Engineer: The target is a cupin type-2 domain-containing protein from Gammaproteobacteria.

Target sequence: MNAKRNITTLIASGLLALSSLLPMAAQAGDHGAPTKAFTYAMDDNRLEWMNCPAFFAKGCQLAILQGDPSKPNSDVIFKTPGNYDLPEHWHSSAERMILIAGELDLSYEGQPTINIKPGMYIYGPAKLPHSGRCVSAEPCQLFIAFEGPLDAHEGHGH

Starting minibinder: DEEKERNKKAAEEALKMLEAYYKKYGGKMSKSAKYKYYQLKVLIPKVDNFTEEEVRLFYQYYGEFYERHYKKYLKEQ

This is the structural model for those sequences.
């Protein structure tokens, strides 16, 4: 009698713990991940263009394609005028990037300048300072997937 | 000093703005509003120790949030 009650109580406690996890997961469904597929063209009028952080020269813009910028895994388009300098900066998050348009030079601290053309992939490590230039006369457009929260910091990071 | 006092006052006003806006719109904020909201939430606690960069960013995001999002909220009240 007592052994079965004790076993049943332990099993019920374990099931309640599992049930607690299930409700938390279900209630967290609006925490960033989309539940339906969607697309954007790069000239899509649904894109909300914002100014880049103020330490960038005027004309730089960015748009969030998906995700919550306070959480991991936001996707953005970063757009500059042609012939435009990118100041030295760093991010707390790694960047997975593809150049869509233009021609971009990137200089990561301690590495040679890399010339980037449309279709090329770039991985930018977290906290690694970098600068660059859109060297084409046409605008540069860069797709960026941030591994962590979205930020940018002027100068050298530590 | 006087700059530190101005920034502190502006940060308190910005925080009130964000709290009022979030109470009404919450998860209904646009992507651009969410971005600026997050940037301001990160910056405001640092107000006593802003770098020059952080001062520029704070007033950029505060001004942009106010002009693009908060003015509409105020008209609806």

All structures and binding outcomes here are computed, not measured.

The first mutant is K34→A/Y38→L/E53→D. In the binder's second helix, K34 rests on target P69 and Y38 on target S70; in the third, E53 lies against target H153 and E154 and hydrogen-bonds to the latter's backbone. Is affinity predicted to rise or fall?

Analyst: It falls sharply, with no credible complex predicted. Shortening all three side chains may remove support, but their effects can't be separated. The starting design remains our template, the best so far.

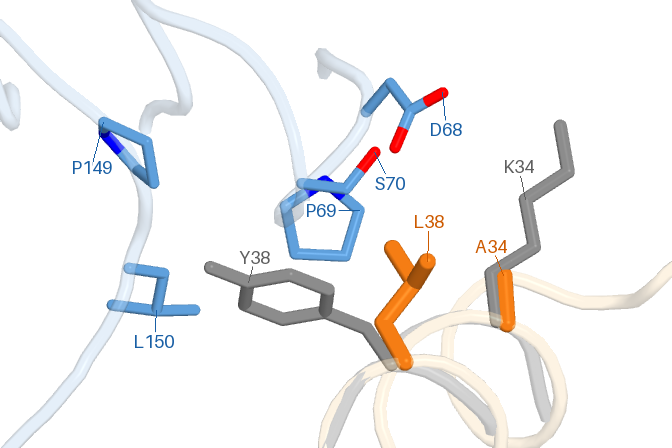
Binder Y38→L and K34→A near target P69 and S70, with old side chains gray, new ones orange and target residues blue. Throughout, dashed lines are the polar contacts of just the one model drawn; the text follows the consensus of the predictions, so the two can differ.

Engineer: Binder R56, in the third helix, forms a salt bridge with target E154. How does R56→M rank against the template?

Analyst: Far below it, without a reliable predicted pose. Methionine is uncharged, so losing that pairing is the likely cause.

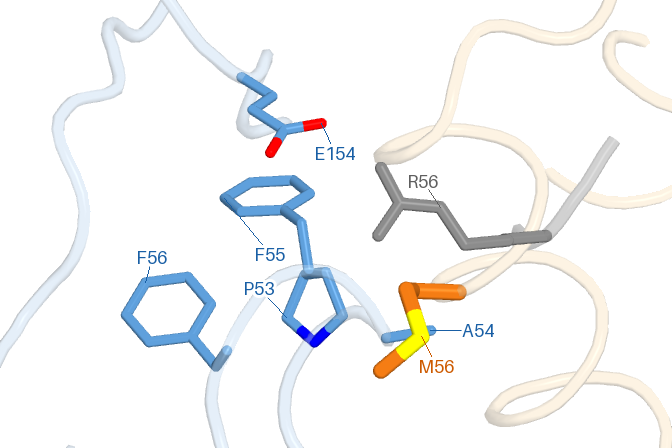
R56→M near target F55 and E154.

Engineer: K9→R/Y37→H/E52→D changes a position in each binder helix, none in steady contact with the target. True or false: predicted binding changes very little.

Analyst: False; it improves, and this becomes the template. The new residues make no lasting target contacts either, so the interface doesn't explain the gain.

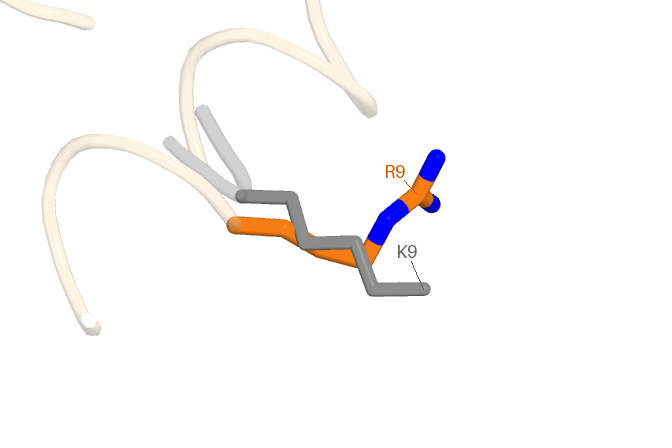
K9→R, with no target residue close enough to draw.

Engineer: Binder Y35 nestles among target M50, I64, P69 and L150, L57 meets target P53, and R68 grazes target W49 and M50. Is Y35→G/L57→F/R68→F a predicted gain in affinity?

Analyst: No, a large loss, with no dependable pose. Glycine would leave that hydrophobic patch uncovered and can weaken a helix, though either phenylalanine could contribute.

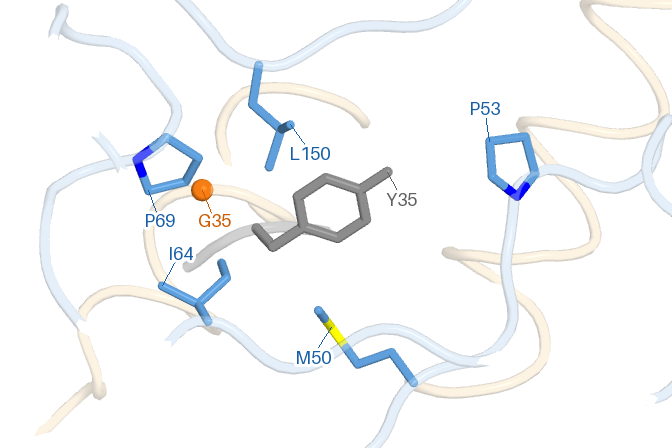
Y35→G near target M50, I64, P69 and L150.

Engineer: Before I order E53→L/Y61→Q/R68→D, is it expected to hurt binding? Binder E53 sits against the like-charged target E154, Y61 brushes target P53, and R68 brushes target W49 and M50.

Analyst: Yes, badly; no convincing complex emerges. Any relief of charge repulsion at 53 evidently isn't enough, and the contacts don't single out a culprit.

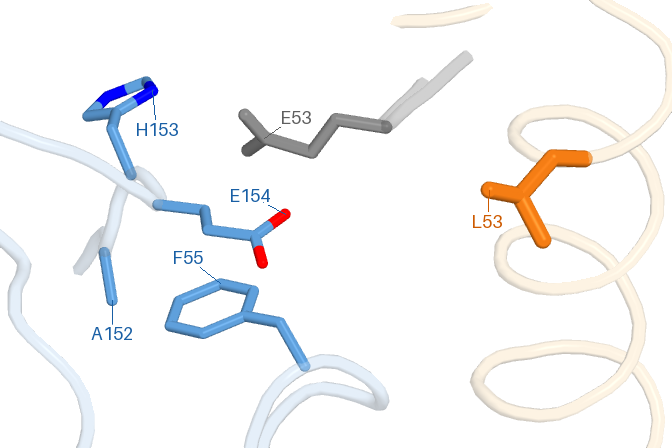
E53→L near target F55 and E154.

Engineer: Does Y35→I/Y38→F/E53→I gain or lose predicted affinity? Binder Y35 covers the patch around target M50, Y38 touches target P69 and S70, and E53 adjoins target E154.

Analyst: It loses heavily and has no trustworthy pose. Isoleucine is hydrophobic but may not cover what the ring at 35 does; the other mutations could matter too.

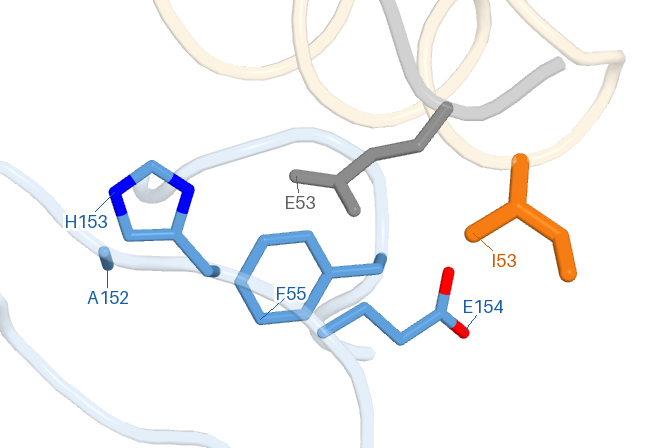
E53→I near target H153 and E154.

Engineer: Binder Q60, in the third helix, hydrogen-bonds to the backbone of target C52 and A54 and packs against P53 and A54. Where does Q60→R rank?

Analyst: Far below the template, with no settled pose predicted. Glutamine's amide can both donate and accept hydrogen bonds; the longer arginine side chain only donates, and probably mismatches this loop.

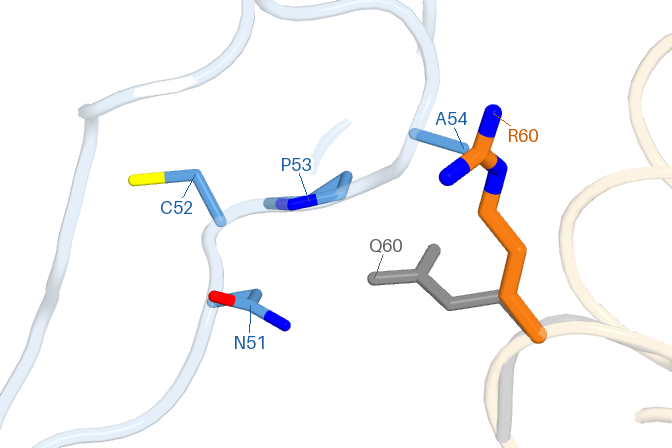
Q60→R beside target C52, P53 and A54.

Engineer: Binder Y61 only skims target P53. True or false: Y61→F leaves predicted binding about the same.

Analyst: False; it improves, giving a new template. F61 has no steady target contact here. Binder K31 picks up target Q66, and K34 replaces Y38 against target P69, so removing the hydroxyl may help indirectly.

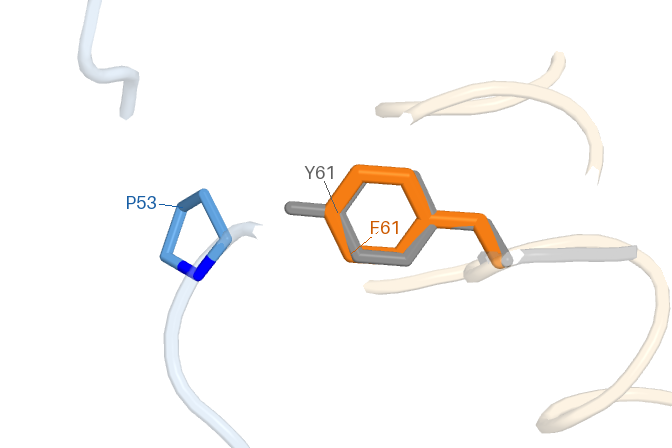
Y61→F near target P53.

Engineer: Binder E53 touches target F55 and E154, R56 pairs with E154, and R68 lightly meets target W49. Should E53→K/R56→N/R68→K raise affinity?

Analyst: No, predicted affinity drops. N56 and K68 lose contact, while K53 takes over the salt bridge to E154. That may be why a pose survives here but not with R56→M, though the compensation looks incomplete.

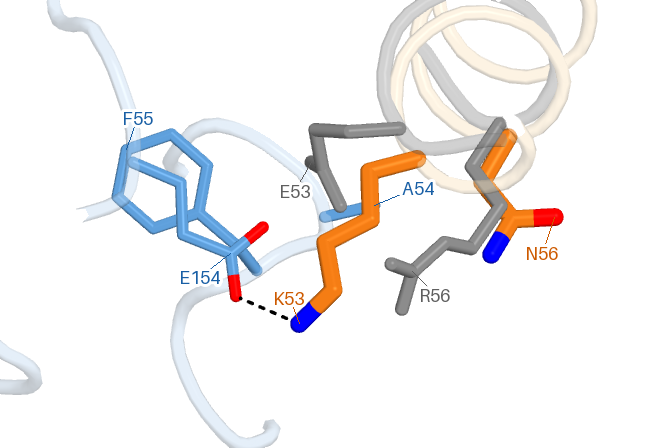
E53→K and R56→N near target F55 and E154.

Engineer: Would Y35→T/L57→G/R68→F hurt binding? Binder Y35 occupies the hydrophobic patch, L57 lies along target P53, A54 and F55, and R68 grazes target W49.

Analyst: Yes, severely in the prediction, which finds no firm pose. Shrinking both 35 and 57 plausibly strips packing from both contacting helices.

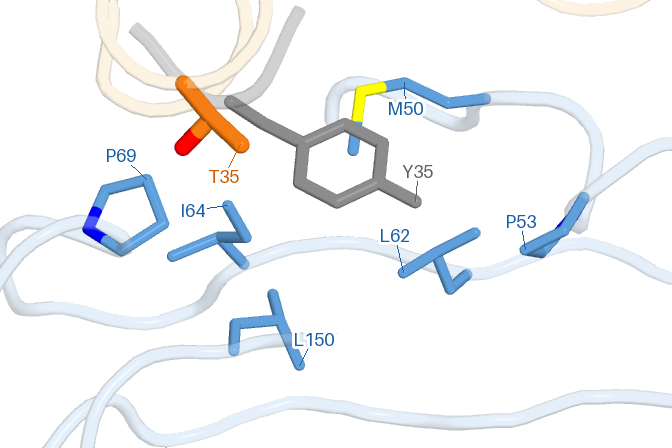
Y35→T near target M50, I64 and L150.

Engineer: Binder S32 fits against target E48 and M50, Y38 against target S70 and P149, and E64 hydrogen-bonds to target N51. Does S32→N/Y38→R/E64→L gain or lose affinity?

Analyst: The predicted loss is large, leaving no credible complex. Leucine's side chain can't keep the N51 bond, and the other changes may disturb packing, but none is isolated.

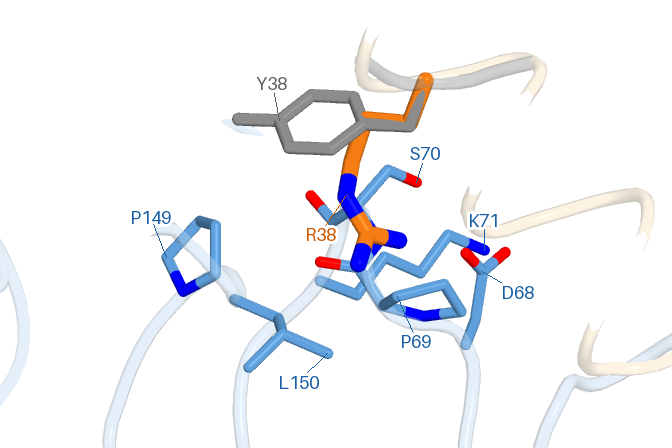
Y38→R near target S70 and P149.

Engineer: Binder K34 leans on target P69. How does K34→H rank?

Analyst: Below the template in predicted binding. H34 keeps P69, touches target H31 and hydrogen-bonds to target D68, but the binder shifts. Despite new backbone bonds elsewhere, binder K31 leaves target L65 and Q66, and Y38 trades target P149 for P69. Those losses may outweigh the gains.

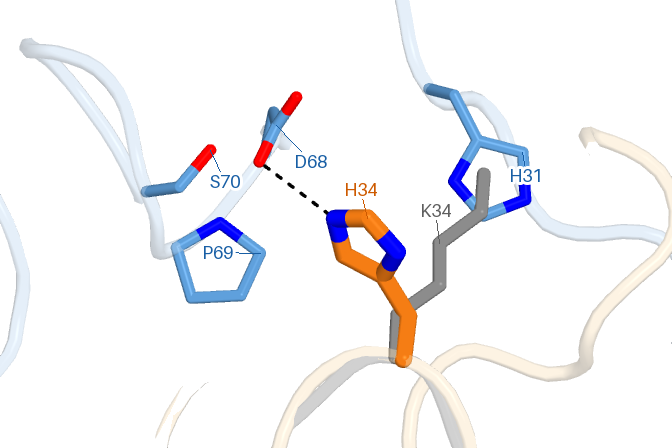
K34→H near target H31, D68 and P69.

Engineer: True or false: Y35→F, at the binder's contact with target M50, I64, P69 and L150, barely alters predicted binding.

Analyst: False; it deteriorates greatly, and no reliable pose remains. Only the hydroxyl is removed, and it has no apparent hydrogen bond to the target, so the contacts don't explain this.

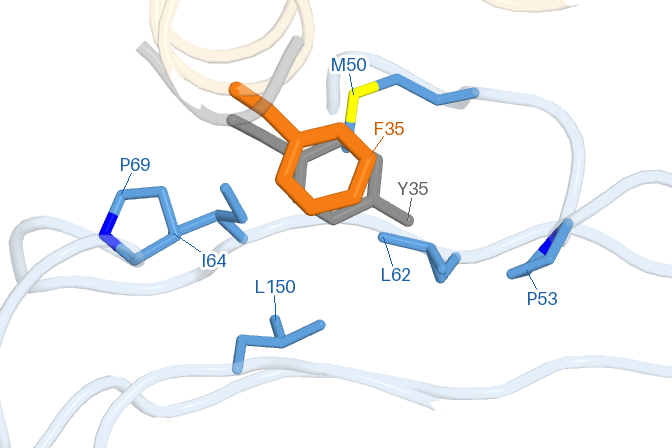
Y35→F among target M50, I64, P69 and L150.

Engineer: Binder S32 tucks against target E48 and M50. Is S32→H a predicted gain?

Analyst: No, a steep loss, with no convincing placement. A ring probably crowds a spot where serine lets the second helix approach closely.

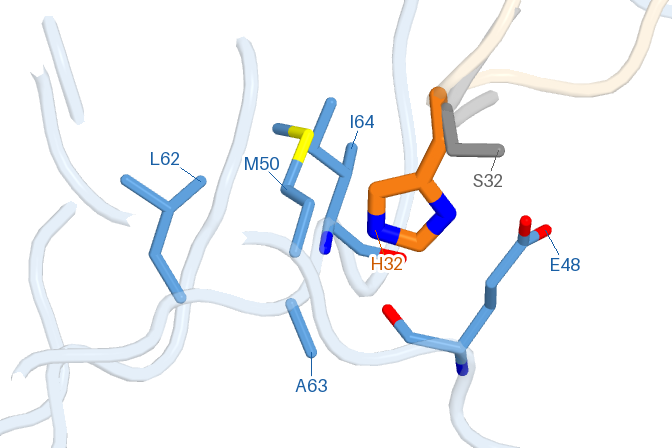
S32→H near target E48 and M50.

Engineer: Binder K36, in that same helix, touches target M50. Before I order K36→Y, is it expected to hurt?

Analyst: No, it is predicted to help, and becomes the template. Y36 still meets M50, and an aromatic face likely suits methionine better than lysine does. Binder K31 gains a backbone hydrogen bond to target E48, Y35 reaches target L62, and Y38 regains target P69.

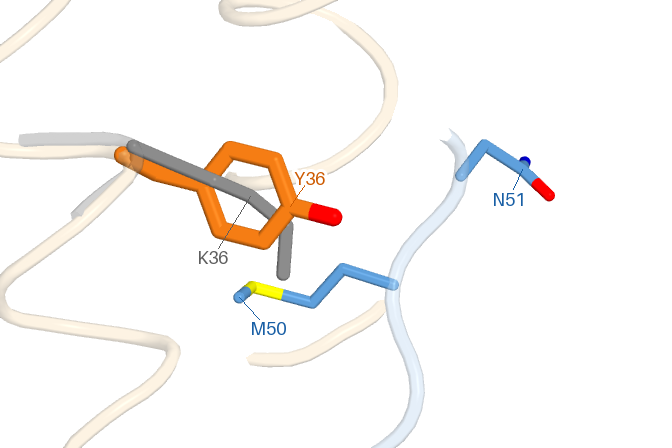
K36→Y near target M50 and N51.

Engineer: Does Q60→V gain or lose affinity, given binder Q60's bonds to the backbone of target C52 and A54?

Analyst: It is predicted to lose a great deal, with no dependable pose. Valine's side chain cannot hydrogen-bond. Together with arginine's result, that suggests the amide's reach and polarity both matter.

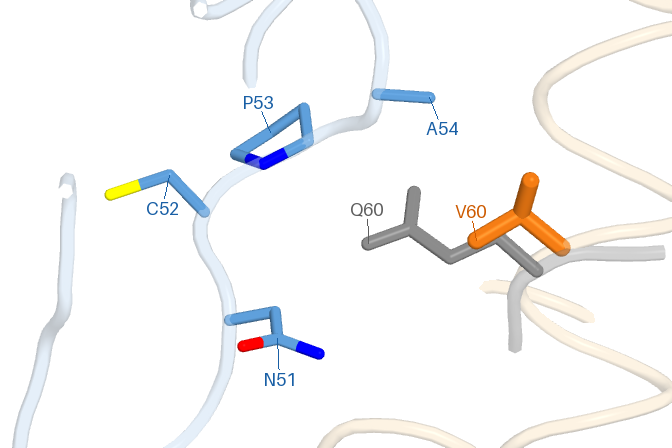
Q60→V beside target C52, P53 and A54.

Engineer: Binder S30, in the loop before the second helix, hydrogen-bonds to target E48. So does S32, which also touches target M50, while Q60 holds the target's C52–A54 backbone. Where does S30→K/S32→A/Q60→L rank?

Analyst: Far below the template, without a trustworthy predicted complex. Both hydroxyls and the amide disappear together; judging by the other mutants at 60, leucine alone might explain it.

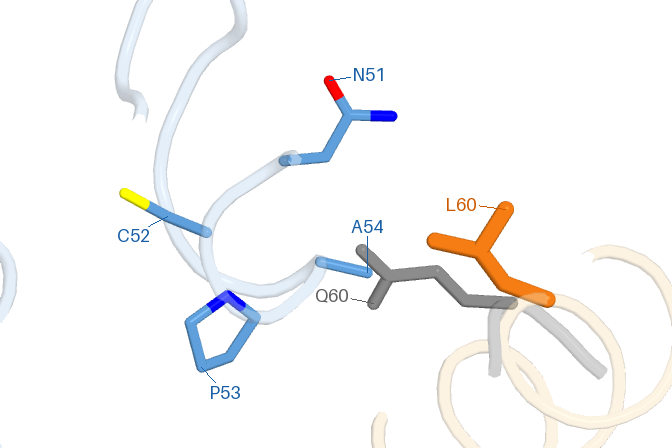
Q60→L beside target C52, P53 and A54.

Engineer: Binder K28 is a loop residue with no steady contact, K34 touches target P69, and Y36 touches target M50. True or false: K28→R/K34→R/Y36→W changes predicted binding very little.

Analyst: True, so the template stays. R34 keeps P69 and adds a salt bridge to target D68, W36 keeps M50, and R28 grazes target A28. An exposed salt bridge may be worth little, or the effects may cancel.

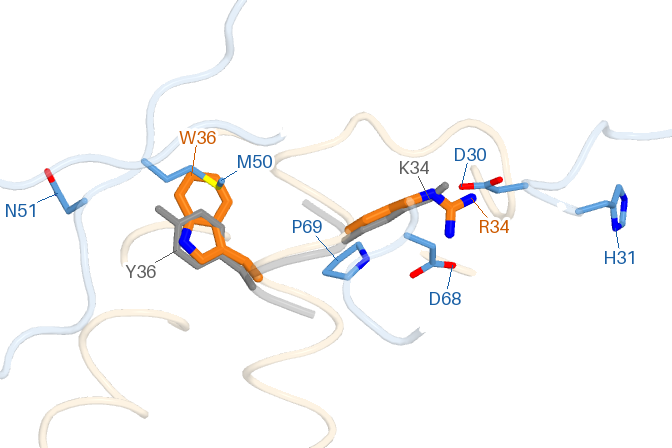
K34→R and Y36→W near target M50, D68 and P69.

Engineer: Which design is best overall, and what does this target want?

Analyst: The one carrying K9→R/K36→Y/Y37→H/E52→D/Y61→F, predicted to bind far better than the start, with a confidently modelled interface.

Its sequence: DEEKERNKRAAEEALKMLEAYYKKYGGKMSKSAKYYHYQLKVLIPKVDNFTDEEVRLFYQFYGEFYERHYKKYLKEQ

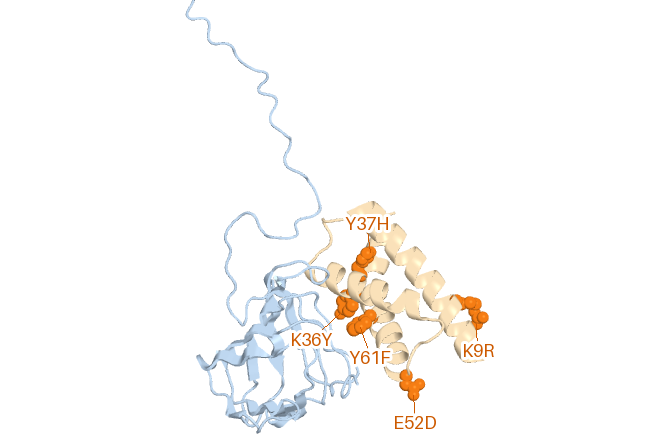
The whole final complex, with the target pale blue, the binder pale orange and side chains that differ from the start as orange spheres.

Analyst: The predictions favor keeping the original anchors and refining their surroundings. On the binder's second helix, they favor small serine at 32 against target E48, tyrosine specifically at 35 on target M50, L62, I64 and L150, and an aromatic at 36 beside M50. Position 34 appears to suit a long, positive side chain by target P69.

On the third helix, they favor glutamine at 60 for the target's C52–A54 backbone, arginine at 56 for target E154, and phenylalanine over tyrosine at 61, near target P53. Binder S30, Y38, L57 and E64 also make contacts worth keeping, though they change only alongside other mutations.

The predictions argue against bulk at 32, histidine at 34, removing the charge at 56, and replacing Y35 or Q60, even by a step as small as Y35→F.